Student: The target is an F5/8 type C domain-containing protein from Terriglobia, and this may be only one domain of it: MAPLFLLPESVVRSNGASAASEVESGWRSAQLTLGITEIVEQESLDLVLEGSTDGTTWLHPPLAAFPQKFYAGTTALLFELPPDPPVRFLRVRWAVNRWGRGSLEPRFGIYVVLEPIA
The starting binder, a 78-residue minibinder, is: RSLVELARLLFRRLARLLLRIARRILRRNGRGRRYFSVPFYGFRADYAYYNESGNLIVQVEFDDRAEEALRALARRAR

Co-folded model of the target and the binder:
Amino acid sequence: MAPLFLLPESVVRSNGASAASEVESGWRSAQLTLGITEIVEQESLDLVLEGSTDGTTWLHPPLAAFPQKFYAGTTALLFELPPDPPVRFLRVRWAVNRWGRGSLEPRFGIYVVLEPIA
Amino acid sequence: RSLVELARLLFRRLARLLLRIARRILRRNGRGRRYFSVPFYGFRADYAYYNESGNLIVQVEFDDRAEEALRALARRAR
Repeated sequence: MAPLFLLPESVVRSNGASAASEVESGWRSAQLTLGITEIVEQESLDLVLEGSTDGTTWLHPPLAAFPQKFYAGTTALLFELPPDPPVRFLRVRWAVNRWGRGSLEPRFGIYVVLEPIA
Repeated sequence: RSLVELARLLFRRLARLLLRIARRILRRNGRGRRYFSVPFYGFRADYAYYNESGNLIVQVEFDDRAEEALRALARRAR
């Protein structure tokens, strides 16, 4: 199965979410990759994977969450879903913060890819 | 055929193995986060746990070569 780009490489400067991506039901495990390609100093990124059965109401808590990120680099989460409810849509949602005295806005260059394992 | 496709196939097999190992470790040790290191070409598994949704999570770090391959794939898919 081909990789699914939940968020193509882009620059994020504020809180946001990706568009919903429809997925087949039947996969039970996947790799979720967060690549951080650009940063500025003294900022943080929190990014989570949300699932939905209908594409409009997003389940809580998130299916997976990356630890808070501060630096460039690539991290993956390998995860398994419980069997119910069947997830048909995915998106990523993130928060960015800046915690220094500088005048620069937050800036993360990121991409997020999902690849089902089984 | 391509080296990229072969590498993805091998990684998927390793990913399934890592998930099986993590599940066994967490069952034997109950709840909570368990730290372990499984170094391999291109990545290292750091820790595993069940999250609030009940999903098994294994965190993996990639080396520079694996990162570049994943990034190149991301750019081509655009």
Where do the two meet?

Tutor: Mostly on a greasy face of the target. Its strand from T74 to E80 runs beside the binder's third strand, where L56, V58 and V60 pair backbone to backbone with the target's E80, L78 and A76. Prolines and L63 lie at one end. The binder's first helix covers the target's L78 and I117, and its second helix reaches F5, T37 and Y111. The target's acidic residues E9, E80 and E115 offer partners for positive charge. Keep in mind that all of this is computed, not measured: the structures are predictions, and the verdicts on binding come from scoring their interfaces.

Student: Round one pairs E to S at position 52, in a loop against the target's P61, with A to S at position 74, on helix 2 against Y111. Do they improve binding, or are they a liability?

Tutor: Neither; the pair is predicted to be neutral, so the current lead stays as it is. The model doesn't place either serine reliably, so the contacts can't say why.

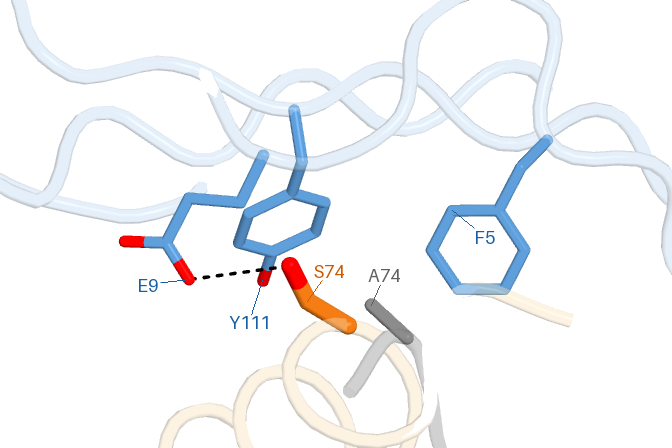
Close-up of A to S at position 74, with the old side chain gray, the new one orange and the target's F5, E9 and Y111 blue. Only one of the repeated predictions is pictured each time, with dashes for its possible hydrogen bonds; a bond that most other predictions lack is treated as absent in the text.

Student: Next is S to R at position 53, in the same loop. The serine's side chain hydrogen-bonds to the backbone of the target's P61 and P62. Can this substitution be regarded as beneficial?

Tutor: Yes, it is predicted to be beneficial, and R53 joins the current lead. The arginine lies against the target's L59, P61 and L63 and hydrogen-bonds to the backbone of H60. Its greater length probably helps, since it covers more surface while still making a polar contact. Elsewhere, the binder's R78 gains a salt bridge with the target's E9.

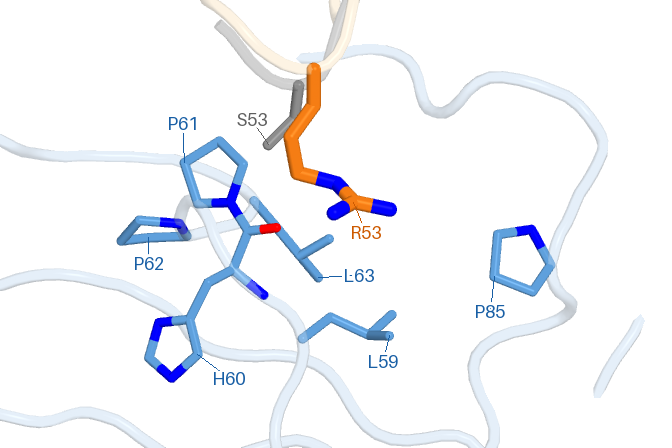
Close-up of S to R at position 53, with the target's L59, H60, P61, P62, L63 and P85.

Student: Now three together: R to Y at position 8, L to R at position 56 and L to E at position 73. If they were adopted, would they be worth keeping?

Tutor: No, predicted binding drops sharply with them, and the current lead stands. R8 has a salt bridge with the target's E115, L56 pairs with and packs against E80, and L73 only grazes F5. None of the replacements is placed with confidence. Putting charge where two leucines sat may be part of the trouble, but the round can't separate the three.

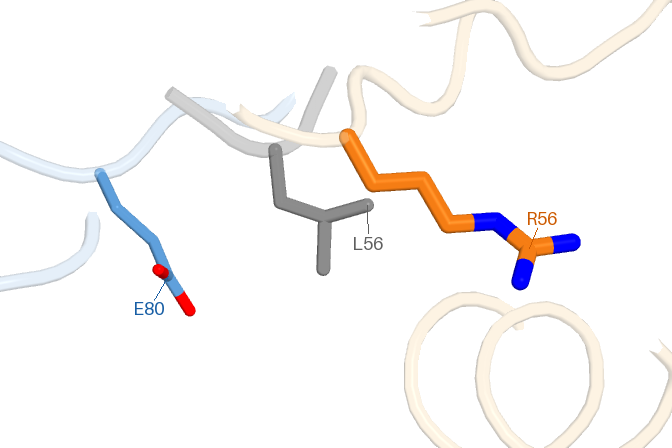
Close-up of L to R at position 56, with the target's E80.

Student: Another trio: I to F at position 57, E to H at position 61 and A to V at position 74. Is that an improvement or a liability?

Tutor: It's a liability, and a large one by prediction, so it isn't carried forward. I57 sits on strand 3 against the target's A64 and L77, E61 makes only slight contact with T74, and A74 touches F5 and Y111. A phenylalanine may be too big for the space I57 fills, but the new side chains aren't reliably placed and the blame can't be assigned.

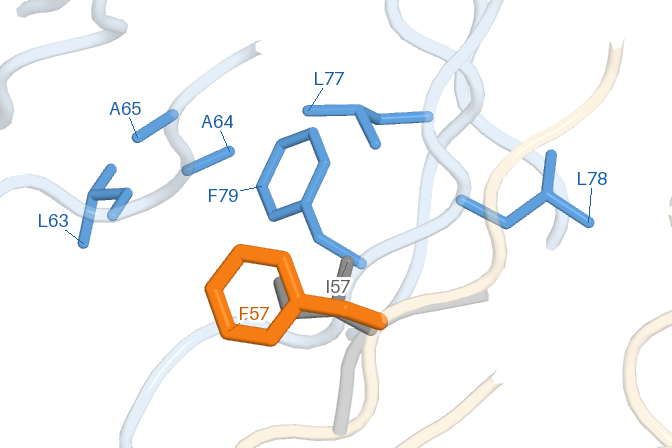
Close-up of I to F at position 57, with the target's L63, A64, A65, L77, L78 and F79.

Student: A single substitution this time: R to V at position 23, on helix 1, where the arginine has a salt bridge with the target's E80. Can it be called beneficial?

Tutor: No, it is predicted to be detrimental, and R23 stays. Valine carries no charge, so it can't replace that salt bridge, which is the likeliest reason for the loss.

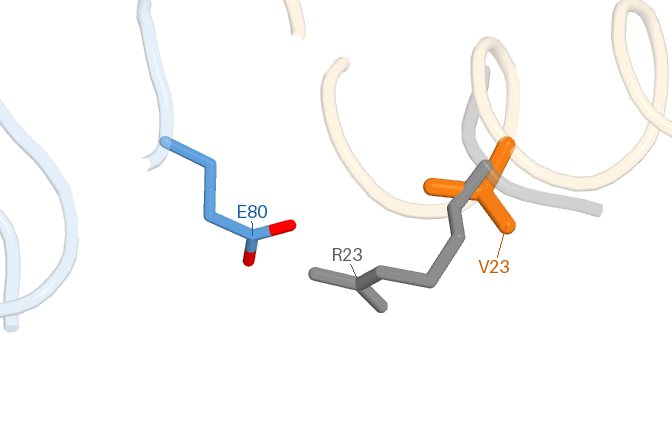
Close-up of R to V at position 23, with the target's E80.

Student: Then E to I at position 52, facing P61, with V to W at position 60, which packs on A76 and L78 from strand 3. Would they be worth keeping?

Tutor: No, binding is predicted to decline with them, and the current lead is unchanged. Tryptophan is far larger than valine and may not fit against the target strand, though the pose is uncertain and E52 changed too.

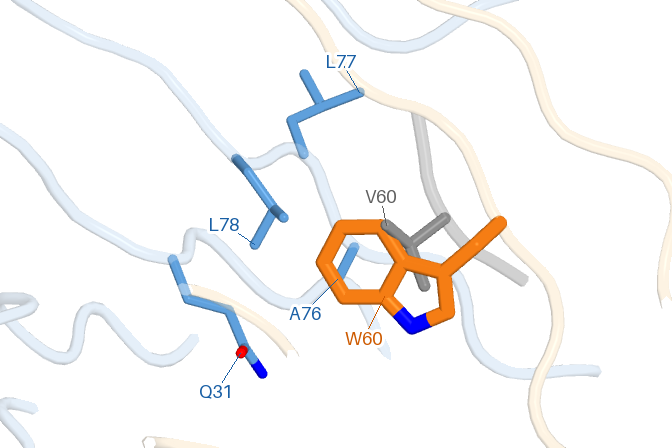
Close-up of V to W at position 60, laid onto the earlier design's pose, with the target's Q31, A76, L77 and L78.

Student: What about Q to E at position 59, on strand 3? The glutamine packs on the target's P67, T75 and L77. Does the swap help or hurt?

Tutor: It improves predicted binding, and E59 enters the current lead. The contacts don't explain it: the glutamate keeps P67 and L77 but gives up T75, and R78 loses its salt bridge with E9.

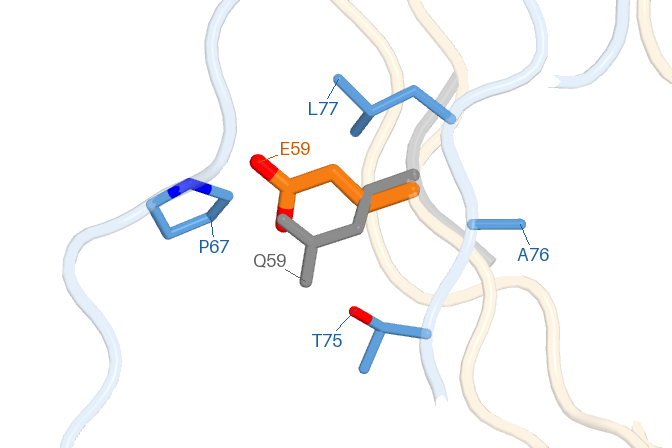
Close-up of Q to E at position 59, with the target's P67, T75, A76 and L77.

Student: R78, at the binder's tail end, now makes only slight contact with the target's F5, P8 and E9. Can R to Q at position 78 be regarded as beneficial?

Tutor: No, it is predicted to be inconsequential, so the arginine remains. The glutamine does pack on F5, but that contact doesn't shift the prediction noticeably.

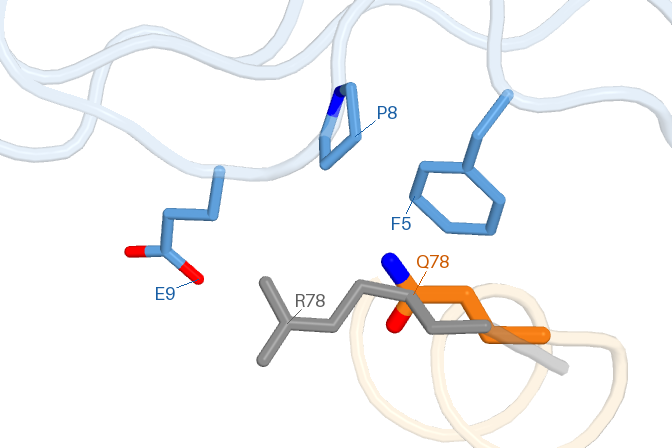
Close-up of R to Q at position 78, with the target's F5, P8 and E9.

Student: Three more: N to I at position 55, R to L at position 71 and A to V at position 74. N55 hydrogen-bonds to the backbone of L63, while R71 has a salt bridge with E9. If adopted, are they worth keeping?

Tutor: Yes, binding is predicted to improve with them, and all three enter the current lead. I55 now packs on the target's L63, F79 and P82. L71 keeps T37 and Y111 without the salt bridge, and V74 still touches F5 and Y111. The likely gain is greasy side chains meeting a greasy surface, but the three share the credit.

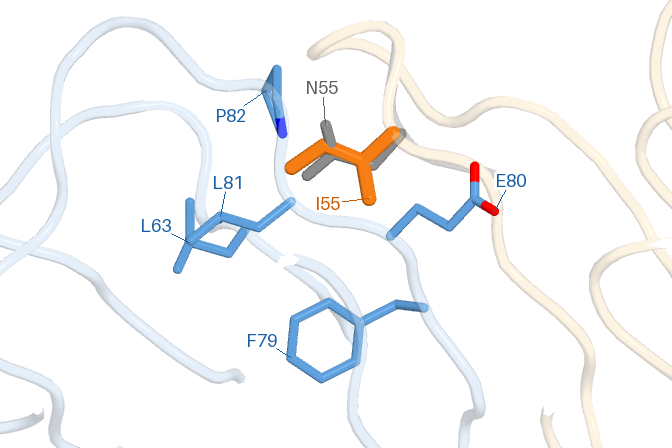
Close-up of N to I at position 55, with the target's L63, F79, E80, L81 and P82.

Student: Now I to F at position 55, along with E to Y at position 67. That glutamate, on helix 2, packs on G73 and T74 and hydrogen-bonds to T74. Improvement or liability?

Tutor: It's a serious liability by prediction, and neither is kept. F55 still has greasy neighbors in L63, L81 and P82, whereas Y67 has no steady contact with the target. L71 also loses T37 and Y111, and V74 loses F5. Losing the glutamate's hydrogen bonds is the most visible damage, though the pair was tested together.

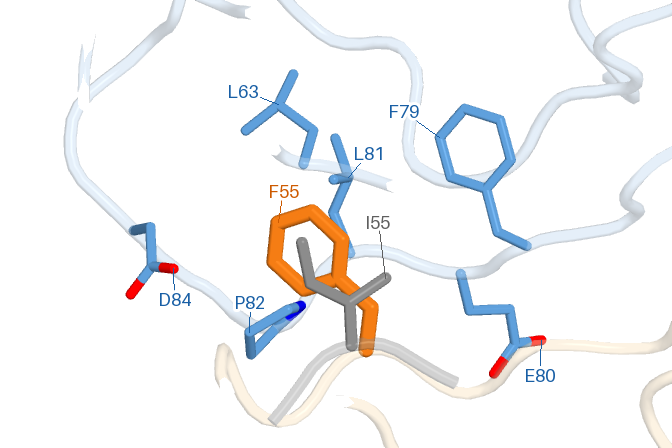
Close-up of I to F at position 55, with the target's L63, F79, E80, L81, P82 and D84.

Student: F to Q at position 40 is on strand 1, and F40 has no steady contact with the target. Could the change be beneficial all the same?

Tutor: No, it is predicted to be inconsequential, and F40 stays. Neither side chain meets the target, which fits a flat result.

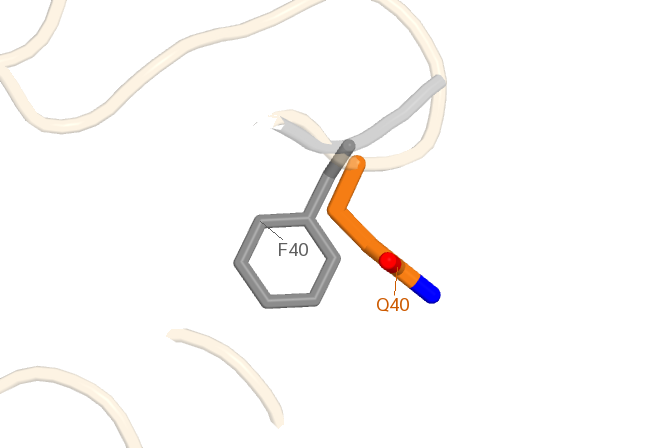
Close-up of F to Q at position 40, with no target residue close enough to be drawn.

Student: L to A at position 56 trims the leucine beside the target's E80. Would that be worth keeping?

Tutor: No, binding is predicted to decline with it, and L56 stays. The alanine makes only glancing contact with L78, F79 and E80, and the binder's L19 loses its own contact with E80. The smaller side chain probably leaves too little to pack.

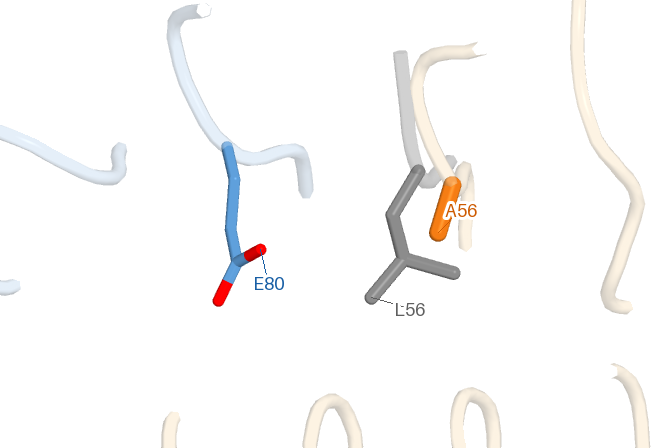
Close-up of L to A at position 56, with the target's E80.

Student: Next, R to A at position 8 joins R to Q at position 78. R8 has its salt bridge with the target's E115, and R78 now has no steady contact. Does the pair improve binding, or is it a liability?

Tutor: It improves predicted binding, and both changes enter the current lead. A8 touches nothing steadily, while Q78 packs on F5 and E9 and hydrogen-bonds to the backbone of E9. That new polar contact may outweigh the lost salt bridge. Still, the same glutamine made no real difference alone in an earlier lead, so the credit belongs to the pair.

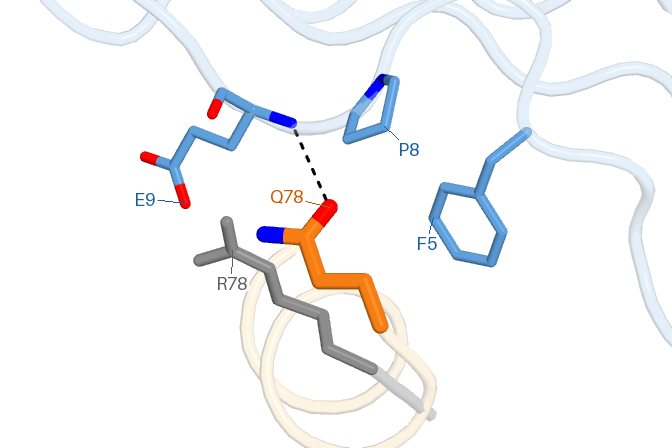
Close-up of R to Q at position 78, with the target's F5, P8 and E9.

Student: L to R at position 56 comes back, this time alone. With E80 opposite, can it be regarded as beneficial?

Tutor: No, it is predicted to be strongly detrimental, and the leucine stays. Opposite charges might look promising here, yet the arginine has no reliable pose. With alanine also worse, the position seems to need a side chain that is both bulky and greasy.

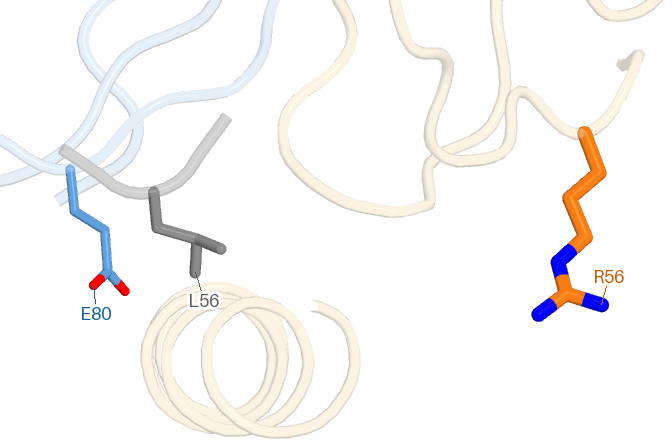
Close-up of L to R at position 56, laid onto the earlier design's pose, with the target's E80.

Student: Now R to M at position 1, R to G at position 28 and F to Y at position 43, none of them in steady contact with the target beforehand. Would they be worth keeping?

Tutor: No, binding is predicted to decline with them, so the current lead holds. Y43 actually gains packing and a hydrogen bond with the target's Q31, while M1 and G28 touch nothing steadily. The contacts leave the loss unexplained.

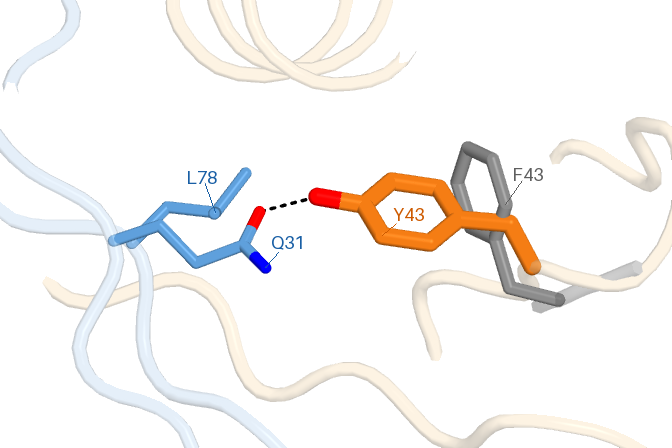
Close-up of F to Y at position 43, with the target's Q31 and L78.

Student: Another three: L to W at position 18, R to Y at position 23 and R to H at position 75. L18 packs on L78, R23 has its salt bridge with E80, and R75 has one with E9. Help or liability?

Tutor: They're a heavy liability by prediction, and none is kept. Two arginines that pair with acidic target residues disappear at once, which probably matters, and R23 was already costly to lose alone. The larger tryptophan could contribute too, but no new side chain is placed with confidence.

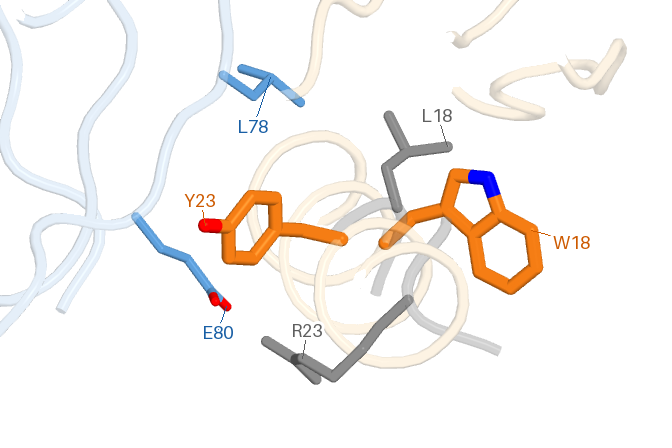
Close-up of L to W at position 18 and R to Y at position 23, laid onto the earlier design's pose, with the target's L78 and E80.

Student: F to R at position 11 comes with L to I at position 70. F11 only grazes the target's Q31, and L70 only grazes T74 and Y111. Can the pair be called beneficial?

Tutor: No, it is predicted to be detrimental, and the current lead stays. R11 gains a salt bridge with E115 and I70 packs on V113, so the local contacts look better. Elsewhere, E67 gives up G73 and its hydrogen bond to the backbone of T74 for contacts with Y111, and L71 trades T37 for F5. That reshuffling may cancel the gains.

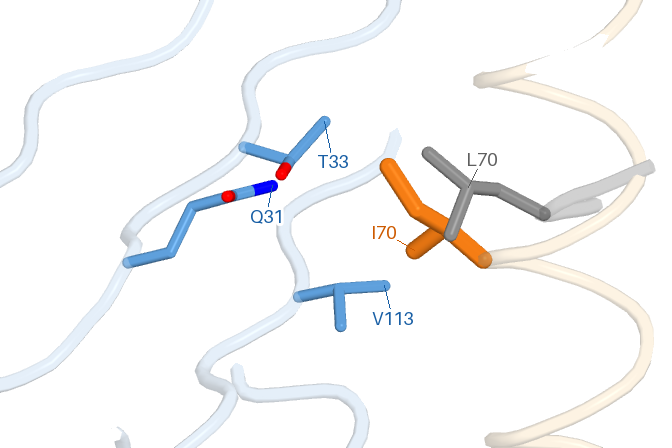
Close-up of L to I at position 70, with the old binder laid onto the new pose, and the target's Q31, T33 and V113.

Student: Then E to A at position 61, E to D at position 67 and R to F at position 75. E61 packs on T75, E67 holds T74, and R75 pairs with E9. Worth keeping?

Tutor: No, predicted binding falls sharply, and none is adopted. D67 keeps one hydrogen bond to T74 but loses the one to its backbone, along with the contact with G73. F75 packs on F5 but can't form the salt bridge, and A61 only brushes T74 and T75. The lost polar contacts are a plausible cause, with no way to rank the three.

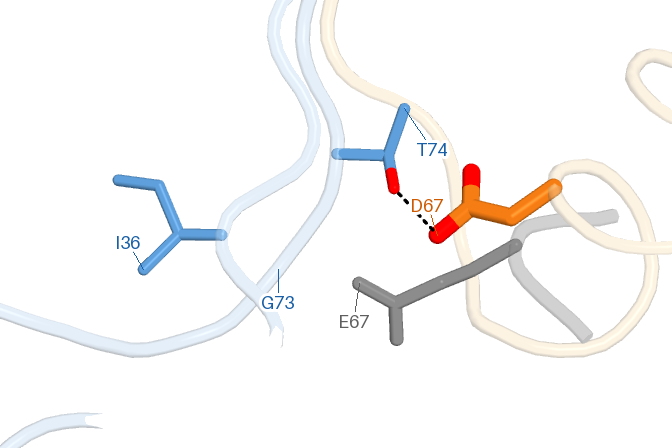
Close-up of E to D at position 67, with the target's I36, G73 and T74.

Student: Now I to A at position 57, E to V at position 59 and R to H at position 75. Do these improve binding, or are they a liability?

Tutor: They're a severe liability by prediction, and the current lead is untouched. A57 loses the packing on A64 and L77, leaving only slight contact with L78 and F79. V59 still packs on P67 and L77, and H75 swaps the E9 salt bridge for contact with F5. The small alanine probably leaves a gap, though its share of the loss is unknown.

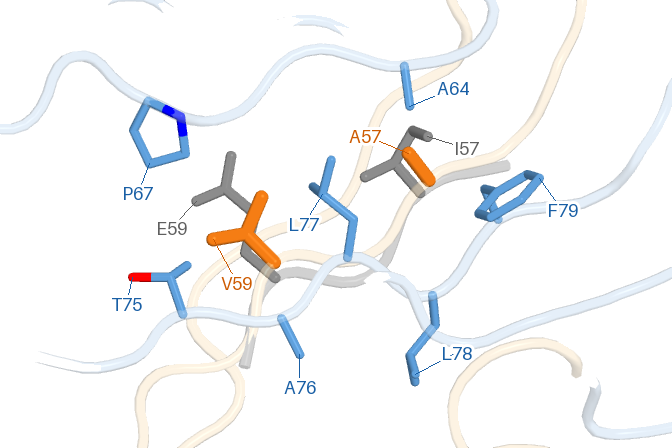
Close-up of I to A at position 57 and E to V at position 59, with the target's A64, P67, T75, A76, L77, L78 and F79.

Student: So which design comes out on top?

Tutor: The one from the round that brought in A8 and Q78. It is predicted to be far better than the start, and it also carries R53, I55, E59, L71 and V74: RSLVELAALLFRRLARLLLRIARRILRRNGRGRRYFSVPFYGFRADYAYYNERGILIVEVEFDDRAEEALLALVRRAQ

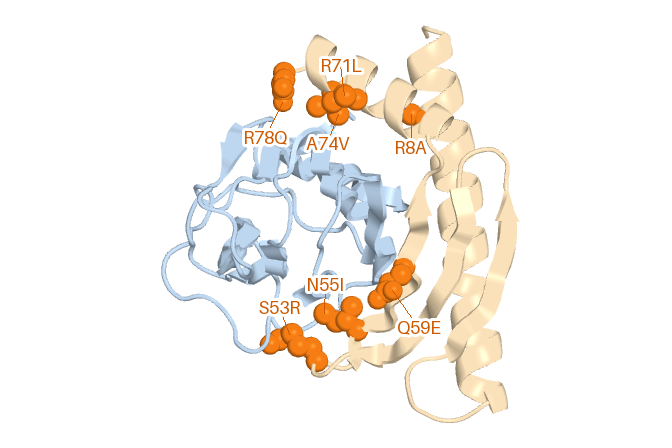
The whole final complex, target pale blue and binder pale orange, with the side chains that differ from the start as orange spheres.

Student: What does this target want from a binder, then?

Tutor: The predictions favor a greasy strand that fits closely beside the target's T74 to E80. Keep leucine at 56, where both alanine and arginine lose. Isoleucine at 57 and valine at 60 look right in size, though their replacements were only tested in company. At 55, isoleucine arrived with a winning trio and phenylalanine left with a losing pair.

At the edges, use charge and polarity with care. Arginine at 23 answers E80, and losing it alone hurts. Arginine at 75 answers E9, and every group that removed it did much worse. Glutamate at 67 suits T74; both groups that changed it failed badly. Arginine at 53 and glutamate at 59 each helped alone, the latter for reasons the contacts don't show.

On helix 2, leucine at 71 and valine at 74 suit T37, F5 and Y111, but valine also appeared in a losing trio. Glutamine at 78 helped only alongside alanine at 8. Avoid oversized or undersized side chains along the strand, and don't assume that a new contact, even a salt bridge with E115, means better predicted binding.